Researcher: Which surface of the target does the nanobody cover? The target is an SH3 domain-containing protein from Actinomycetes, possibly just one domain of it.

Target sequence: MQQRDARDSLQIRTGERLKLADGSTVVVKDNPMDGVWLFCEYLNSPDSSLIGTEQPVYGTDVVDFVSEDTK

Starting nanobody: QVQLQESGGGLVQAGGSLRLSCAASGGDTDFGAMAWFRQAPGKAREFAAGIFLKTGITDYEDSVKGRFTISRDNAKNTMYLQMNSLKPEDTAVYYCAATEKGKYMHRDKPERLKYWGKGTQVTVSS

The two are predicted to dock like this:
């Protein structure tokens, strides 16, 4: 079984959902493949002012992919 | 309708400093991000510095990193570019730009900047 490492931003693609260290859930809007930045839309967050906005996300803030058992 | 107005440009000797301002008015000025681009004569417009306004995260073109500082005064709807240790190659028209509310920007995607100022000339003499 091959398991992708969400902490390696070069393995992350547009449209994927991620869990961040602050508890937020985001969807990737763009990955420039620089190994540092992702540009994501916030789907949920402890900081509600972020929800619905597109923000830069450091690759090092990514904890994991969101579970694939959701439809 | 959103308007961006640059100021603070001018003539300065090499090694000097200038501070550019970009005032935003007219409409929804709650931008996702703001940036400075510059265009030297006969060259393409290029990214210089950017800031994501919700988070305060900044990005700089390599040749200005350590010399230029982008910042914003939320109370005045004004973005600044502090330019230190200026060199003749910094000579350009400097443009302020901004995204729509809630949108990201990227240095290589100027099409994401919806609002643009008219530019302010910076000339650095040797």
């Amino acid at each position: 079984m091959q398991q992708r490492d969400a902490r390696d931003s070069l393995q992350i693609r547009t449209g994927e959902r991620l869990k961040l260290a602050d508890g937020s859930t985001v969807v990737v809007k763009d990955n420039p493949m620089d190994g540092v930045w992702l540009f994501c839309e916030y789907l949920n967050s402890p900081d509600s002012s972020l929800i619905g906005t597109e923000q830069p996300v450091y690759g090092t803030d990514v904890v994991d992919f969101v579970s694939e058992d959701t439809k | 309708q959103v308007q961006l107005q640059e100021s603070g440009g001018g003539l300065v000797q090499a090694g000097g400093s200038l501070r550019l301002s970009c005032a935003a008015s007219g409409g929804d000025t709650d931008f996702g991000a703001m940036a400075w681009f510059r265009q030297a004569p006969g060259k393409a417009r290029e990214f210089a510095a950017g800031i994501f306004l919700k988070t305060g995260i900044t990005d700089y073109e390599d040749s200005v990193k350590g010399r230029f500082t982008i910042s914003r005064d939320n109370a005045k709807n004004t973005m600044y570019l502090q330019m230190n240790s200026l060199k003749p190659e910094d000579t350009a028209v400097y443009y302020c730009a901004a995204t729509e509310k809630g949108k990201y920007m990227h240095r290589d995607k100027p099409e994401r900047l919806k609002y643009w100022g008219k530019g302010t000339q910076v000339t650095v003499s040797s």

Modeller: It covers a largely strand-built face, where the target's Trp37, Phe39 and Pro56 offer nonpolar surface and Asp30 and Glu54 carry negative charge. The binder reaches it through CDR2 and CDR3. Numbering runs sequentially along each chain, without an antibody scheme. All structures and binding effects here are computed from modelled interfaces, not measured.

Researcher: The binder's Lys103, in CDR3, forms a salt bridge with the target's Glu54. What does Lys103Asn do?

Modeller: The candidate scores far below the starting design, which remains our template, the best design so far. No reliable binding pose emerges. Asparagine is shorter and neutral, so losing the charge pair is the likely cause.

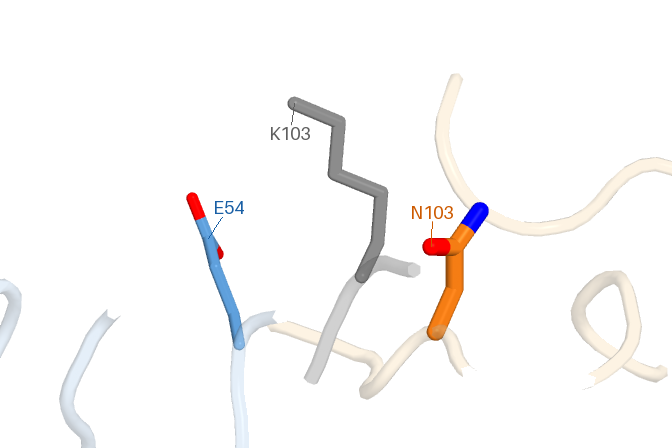
Lys103Asn beside the target's Glu54, with the old side chain gray, the new one orange and target residues blue. Each close-up shows one of several predicted models, with close polar atoms joined by dashes; the description keeps to bonds found in a majority of the models.

Researcher: Further along CDR3, His106 rests against the target's Pro32 and Phe39. What about His106Asp?

Modeller: Predicted binding is stronger, and this becomes the template. Aspartate keeps the Phe39 contact, gives up Pro32 and sits near the target's like-charged Asp30. Elsewhere, the binder's Asp59 meets the target's Trp37, while its Tyr104 leaves Asp30. These contacts do not readily explain the gain, though a short polar side chain may suit the loop's shape.

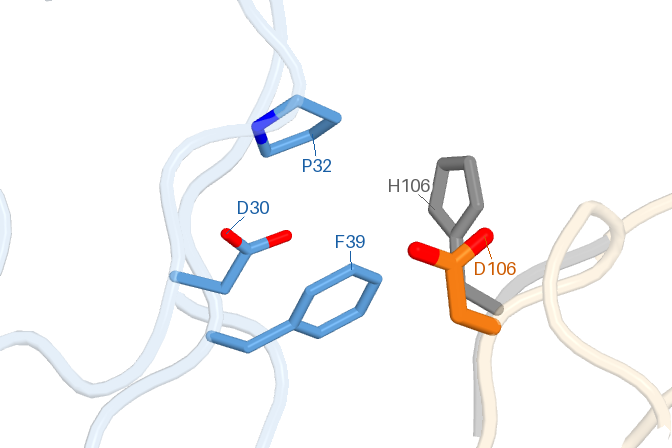
His106Asp with the target's Asp30, Pro32 and Phe39.

Researcher: Tyr104 in CDR3 lies against the target's Phe39 and Glu54, with a backbone hydrogen bond to the latter. How does Tyr104Val fare?

Modeller: It scores far below the template. Valine touches Phe39, Glu54 and Gln55, but the hydrogen bond goes, as does the salt bridge from the binder's Arg112 to Glu54. In CDR2, Phe52 gains the target's Trp37, and Lys54 gains Gln55 and a hydrogen bond to Ser49. These apparently cannot compensate for losing tyrosine's fit.

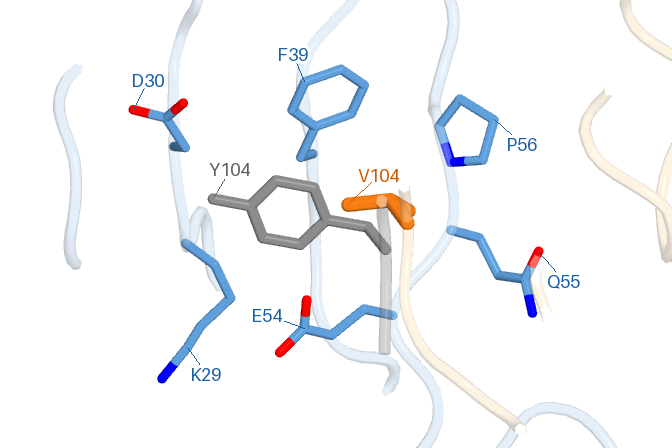
Tyr104Val with the target's Lys29, Asp30, Phe39, Glu54, Gln55 and Pro56.

Researcher: And Tyr104Trp, putting a larger ring at that same contact with Phe39 and Glu54?

Modeller: Predicted binding is much weaker, and the complex has no dependable arrangement. Aromatic character alone seems insufficient: tryptophan differs from tyrosine in both shape and the placement of its polar group.

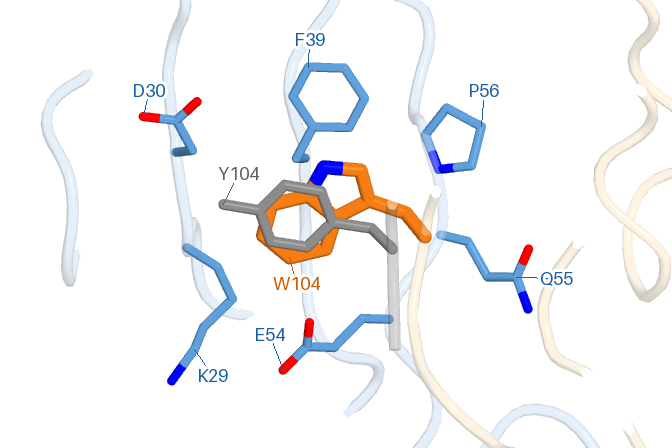
Tyr104Trp with the target's Lys29, Asp30, Phe39, Glu54, Gln55 and Pro56.

Researcher: The binder's Thr58, in CDR2, only grazes the target's Trp37. What happens with Thr58Ile?

Modeller: It scores about level with the template, so threonine stays. Isoleucine makes no lasting target contact, although the binder's Lys54 settles against Gln55. Extra nonpolar surface probably has little to meet here.

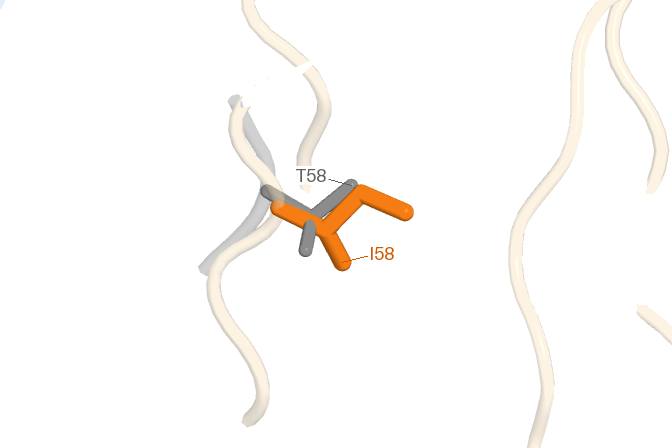
Thr58Ile, with no target residue close enough to be drawn.

Researcher: Phe52 in CDR2 sits against the target's Phe39 and Pro56. What does Phe52Trp give?

Modeller: A score far below the template's, with no convincing pose. A phenyl ring suits an aromatic and a proline neighbour well, and I infer that the bulkier indole cannot fit the same space.

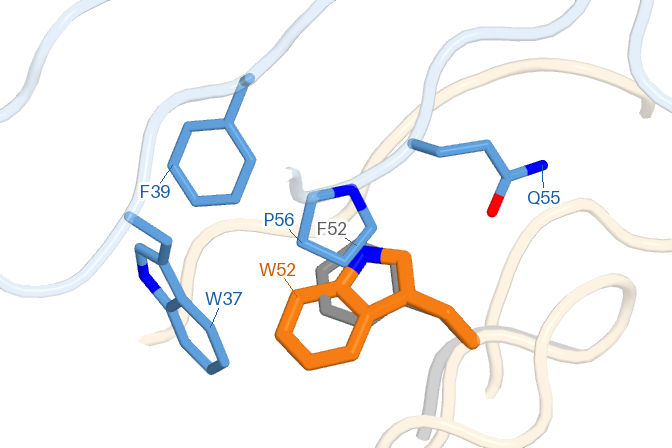
Phe52Trp with the target's Trp37, Phe39, Gln55 and Pro56.

Researcher: The binder's Asp106 touches the target's Phe39 and lies near Asp30. How about Asp106Met?

Modeller: Predicted binding is far weaker, and the nanobody finds no trustworthy placement. Methionine removes the like-charge pairing and could in principle suit Phe39, so the result suggests that this loop position favors polarity or compactness over nonpolar contact.

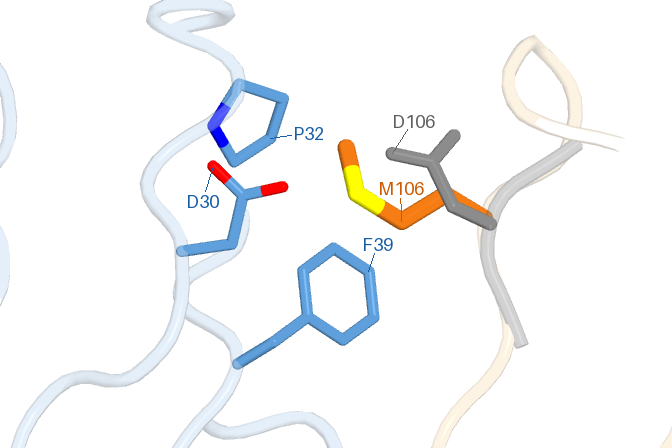
Asp106Met with the target's Asp30, Pro32 and Phe39.

Researcher: Gly102 in CDR3 makes a backbone-to-backbone hydrogen bond with the target's Glu54. What follows from Gly102Lys?

Modeller: The candidate scores above the template and takes its place, carrying Asp106 along. Lysine preserves that bond and adds contact with the target's Thr53, while the binder's Thr55 gains a hydrogen bond to the target's Gln55. The added contacts plausibly account for the gain. Positive charge may also suit this acidic area, but Lys102 shows no salt bridge.

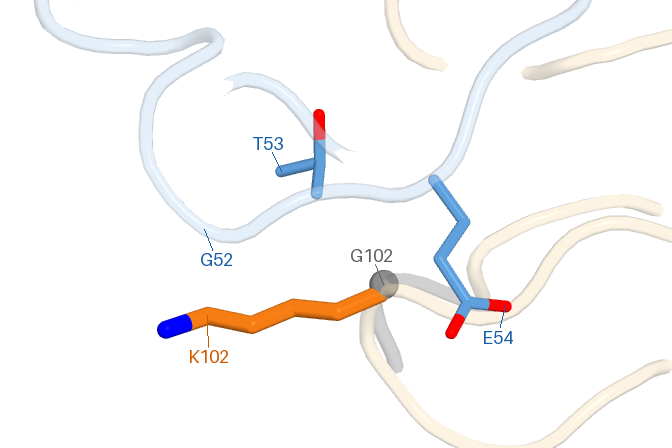
Gly102Lys with the target's Gly52, Thr53 and Glu54.

Researcher: Back at Asp106, beside the target's Phe39 and Asp30, what does Asp106Glu do?

Modeller: It scores below the template. Glutamate keeps Phe39 and now presses directly against Asp30, while the binder's Tyr104 picks up the target's Lys29. Negative charge alone is evidently not enough, and the longer side chain may crowd the two acids together.

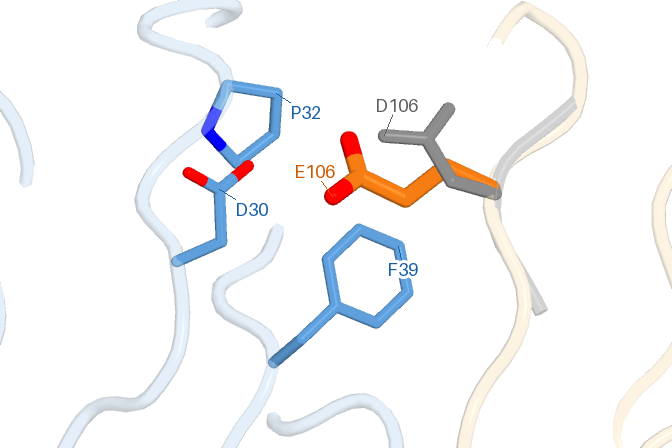
Asp106Glu with the target's Asp30, Pro32 and Phe39.

Researcher: Asp106His would restore the original residue at that spot by Phe39 and Asp30. How does it compare now?

Modeller: Predicted binding is weaker. Histidine touches Pro32 and Phe39, and the binder's Tyr104 regains Asp30, much as at the start. The preference for aspartate therefore holds with Lys102 present, though the contacts still do not explain it.

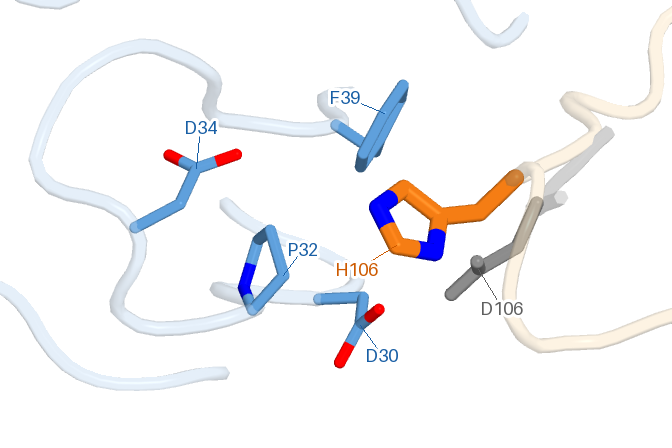
Asp106His with the target's Asp30, Pro32, Asp34 and Phe39.

Researcher: Tyr104Phe removes just the hydroxyl from the binder residue that meets Phe39 and bonds with Glu54. What is the result?

Modeller: It scores far below the template. Yet phenylalanine retains both contacts and the backbone hydrogen bond, and also touches the target's Asp30. The hydroxyl seems to matter, perhaps by suiting polar surroundings or steadying the loop, but no specific partner for it is identified.

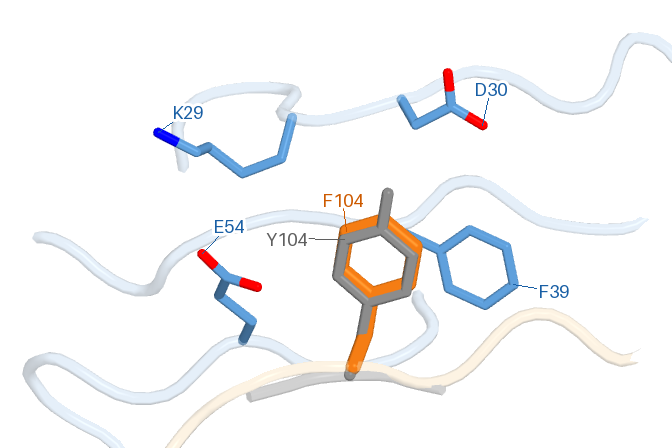
Tyr104Phe with the target's Lys29, Asp30, Phe39 and Glu54.

Researcher: What about Asp106Ile, a branched side chain where aspartate neighbours the target's Phe39 and Asp30?

Modeller: The score falls far below the template's, and the modelled complex has no reliable geometry. As with methionine, a nonpolar residue appears to suit this position poorly.

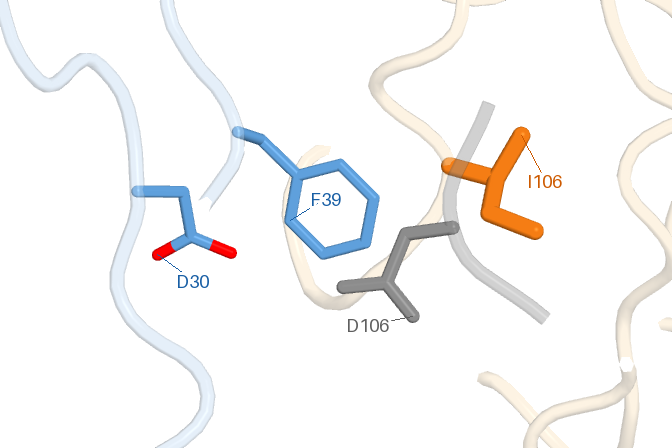
Asp106Ile with the target's Asp30 and Phe39.

Researcher: The binder's Lys54, in CDR2, just brushes the target's Ser49, Leu50 and Gln55. How does Lys54Ile do?

Modeller: Predicted binding is essentially unchanged, and the template keeps lysine. Isoleucine rests against the target's Thr53 instead. Since a charged and a nonpolar side chain fare alike, this position probably contributes little.

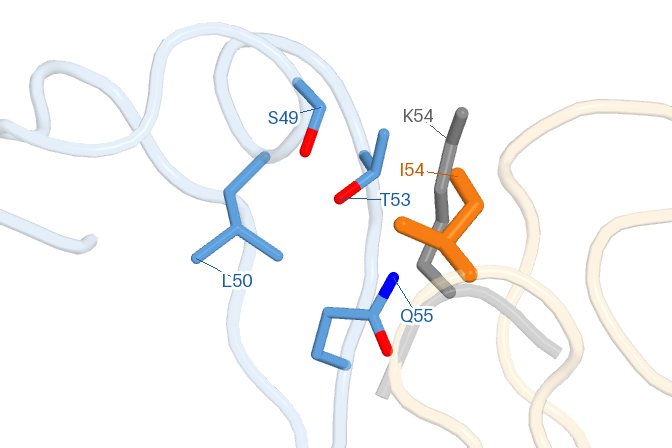
Lys54Ile with the target's Ser49, Leu50, Thr53 and Gln55.

Researcher: And Tyr104Leu, where the binder's tyrosine contacts Phe39 and hydrogen-bonds with Glu54?

Modeller: That candidate scores far below the template, without a credible pose. Leucine offers neither ring nor hydroxyl. Together with valine, tryptophan and phenylalanine, it suggests that this site needs tyrosine's particular combination of shape and polarity.

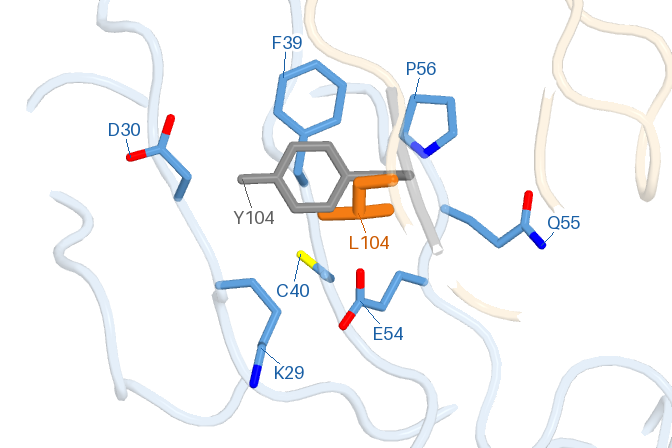
Tyr104Leu laid onto the earlier design's pose, with the target's Lys29, Asp30, Phe39, Cys40, Glu54, Gln55 and Pro56.

Researcher: The binder's Lys103 still pairs with the target's Glu54. What does Lys103Asn do now that Lys102 and Asp106 are present?

Modeller: Predicted binding is again much weaker, with no well-defined pose. The neighbouring lysine apparently cannot stand in, which suggests that the charge must be placed where it can reach Glu54.

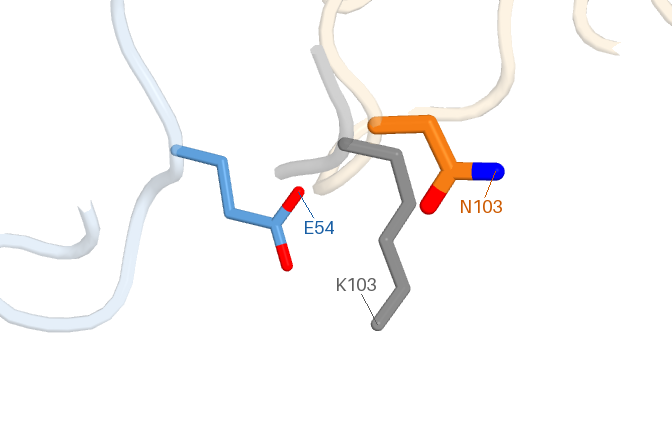
Lys103Asn with the target's Glu54.

Researcher: Ile57 in CDR2 lies against the target's Trp37 and Pro56. What about Ile57Leu?

Modeller: It scores below the template. Leucine keeps Pro56 but trades Trp37 for the target's Tyr58. The binder's Phe52 gains Trp37 and its Lys54 gains Gln55, while its Thr55 loses the hydrogen bond to Gln55. Moving the side-chain branch probably shifts how CDR2 sits.

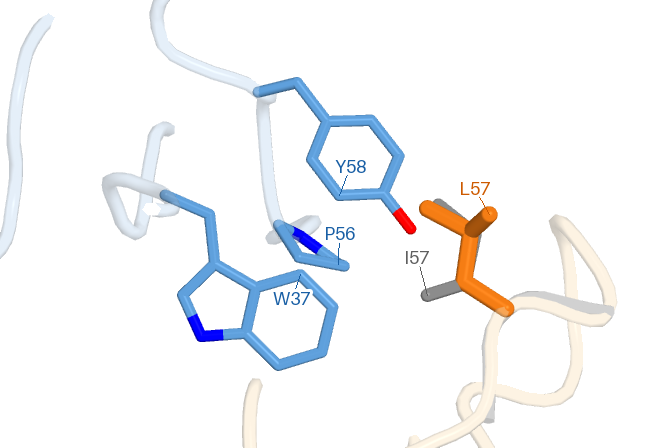
Ile57Leu with the target's Trp37, Pro56 and Tyr58.

Researcher: Which design comes out best overall?

Modeller: The one carrying the replacements His106Asp and Gly102Lys. It scores far above the start, and its predicted interface is moderately confident.

Final sequence: QVQLQESGGGLVQAGGSLRLSCAASGGDTDFGAMAWFRQAPGKAREFAAGIFLKTGITDYEDSVKGRFTISRDNAKNTMYLQMNSLKPEDTAVYYCAATEKKKYMDRDKPERLKYWGKGTQVTVSS

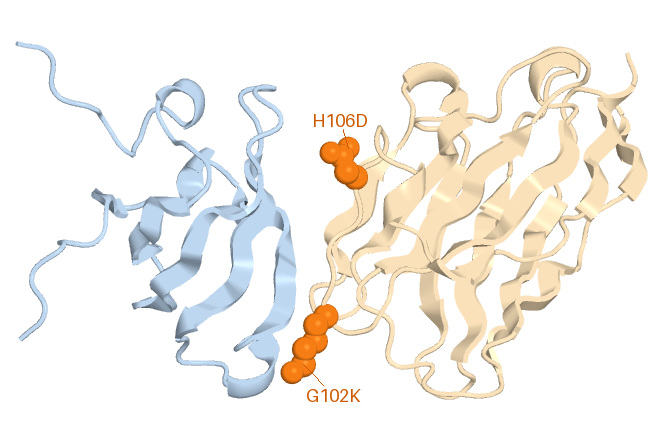
The whole final complex, with the target pale blue, the binder pale orange and side chains that differ from the start as orange spheres.

Researcher: So what does this target want from a binder?

Modeller: The predictions favor a CDR3 organised around the target's Glu54. Binder positions 103 and 112 supply positive side chains for salt bridges with it, and positions 102 and 104 make backbone hydrogen bonds. Lysine at 102 also reaches the target's Thr53, while tyrosine at 104 covers Phe39 and outscores every alternative tried. Near the target's Asp30, the binder's Lys109 forms a salt bridge, and position 106 does best with a short aspartate despite the like charge.

In CDR2, they favor closely fitting nonpolar side chains: phenylalanine at 52 against the target's Phe39 and Pro56, and isoleucine at 57 against Trp37 and Pro56. The binder's Thr55 and Asp59 add contacts with Gln55 and Trp37 respectively, though neither they nor Lys109 and Arg112 are tested by replacement. Binder positions 54 and 58 tolerate isoleucine without gain.

The predictions argue against neutralising Lys103, replacing Tyr104, enlarging Phe52, changing the branching of Ile57, or putting longer or nonpolar side chains at 106.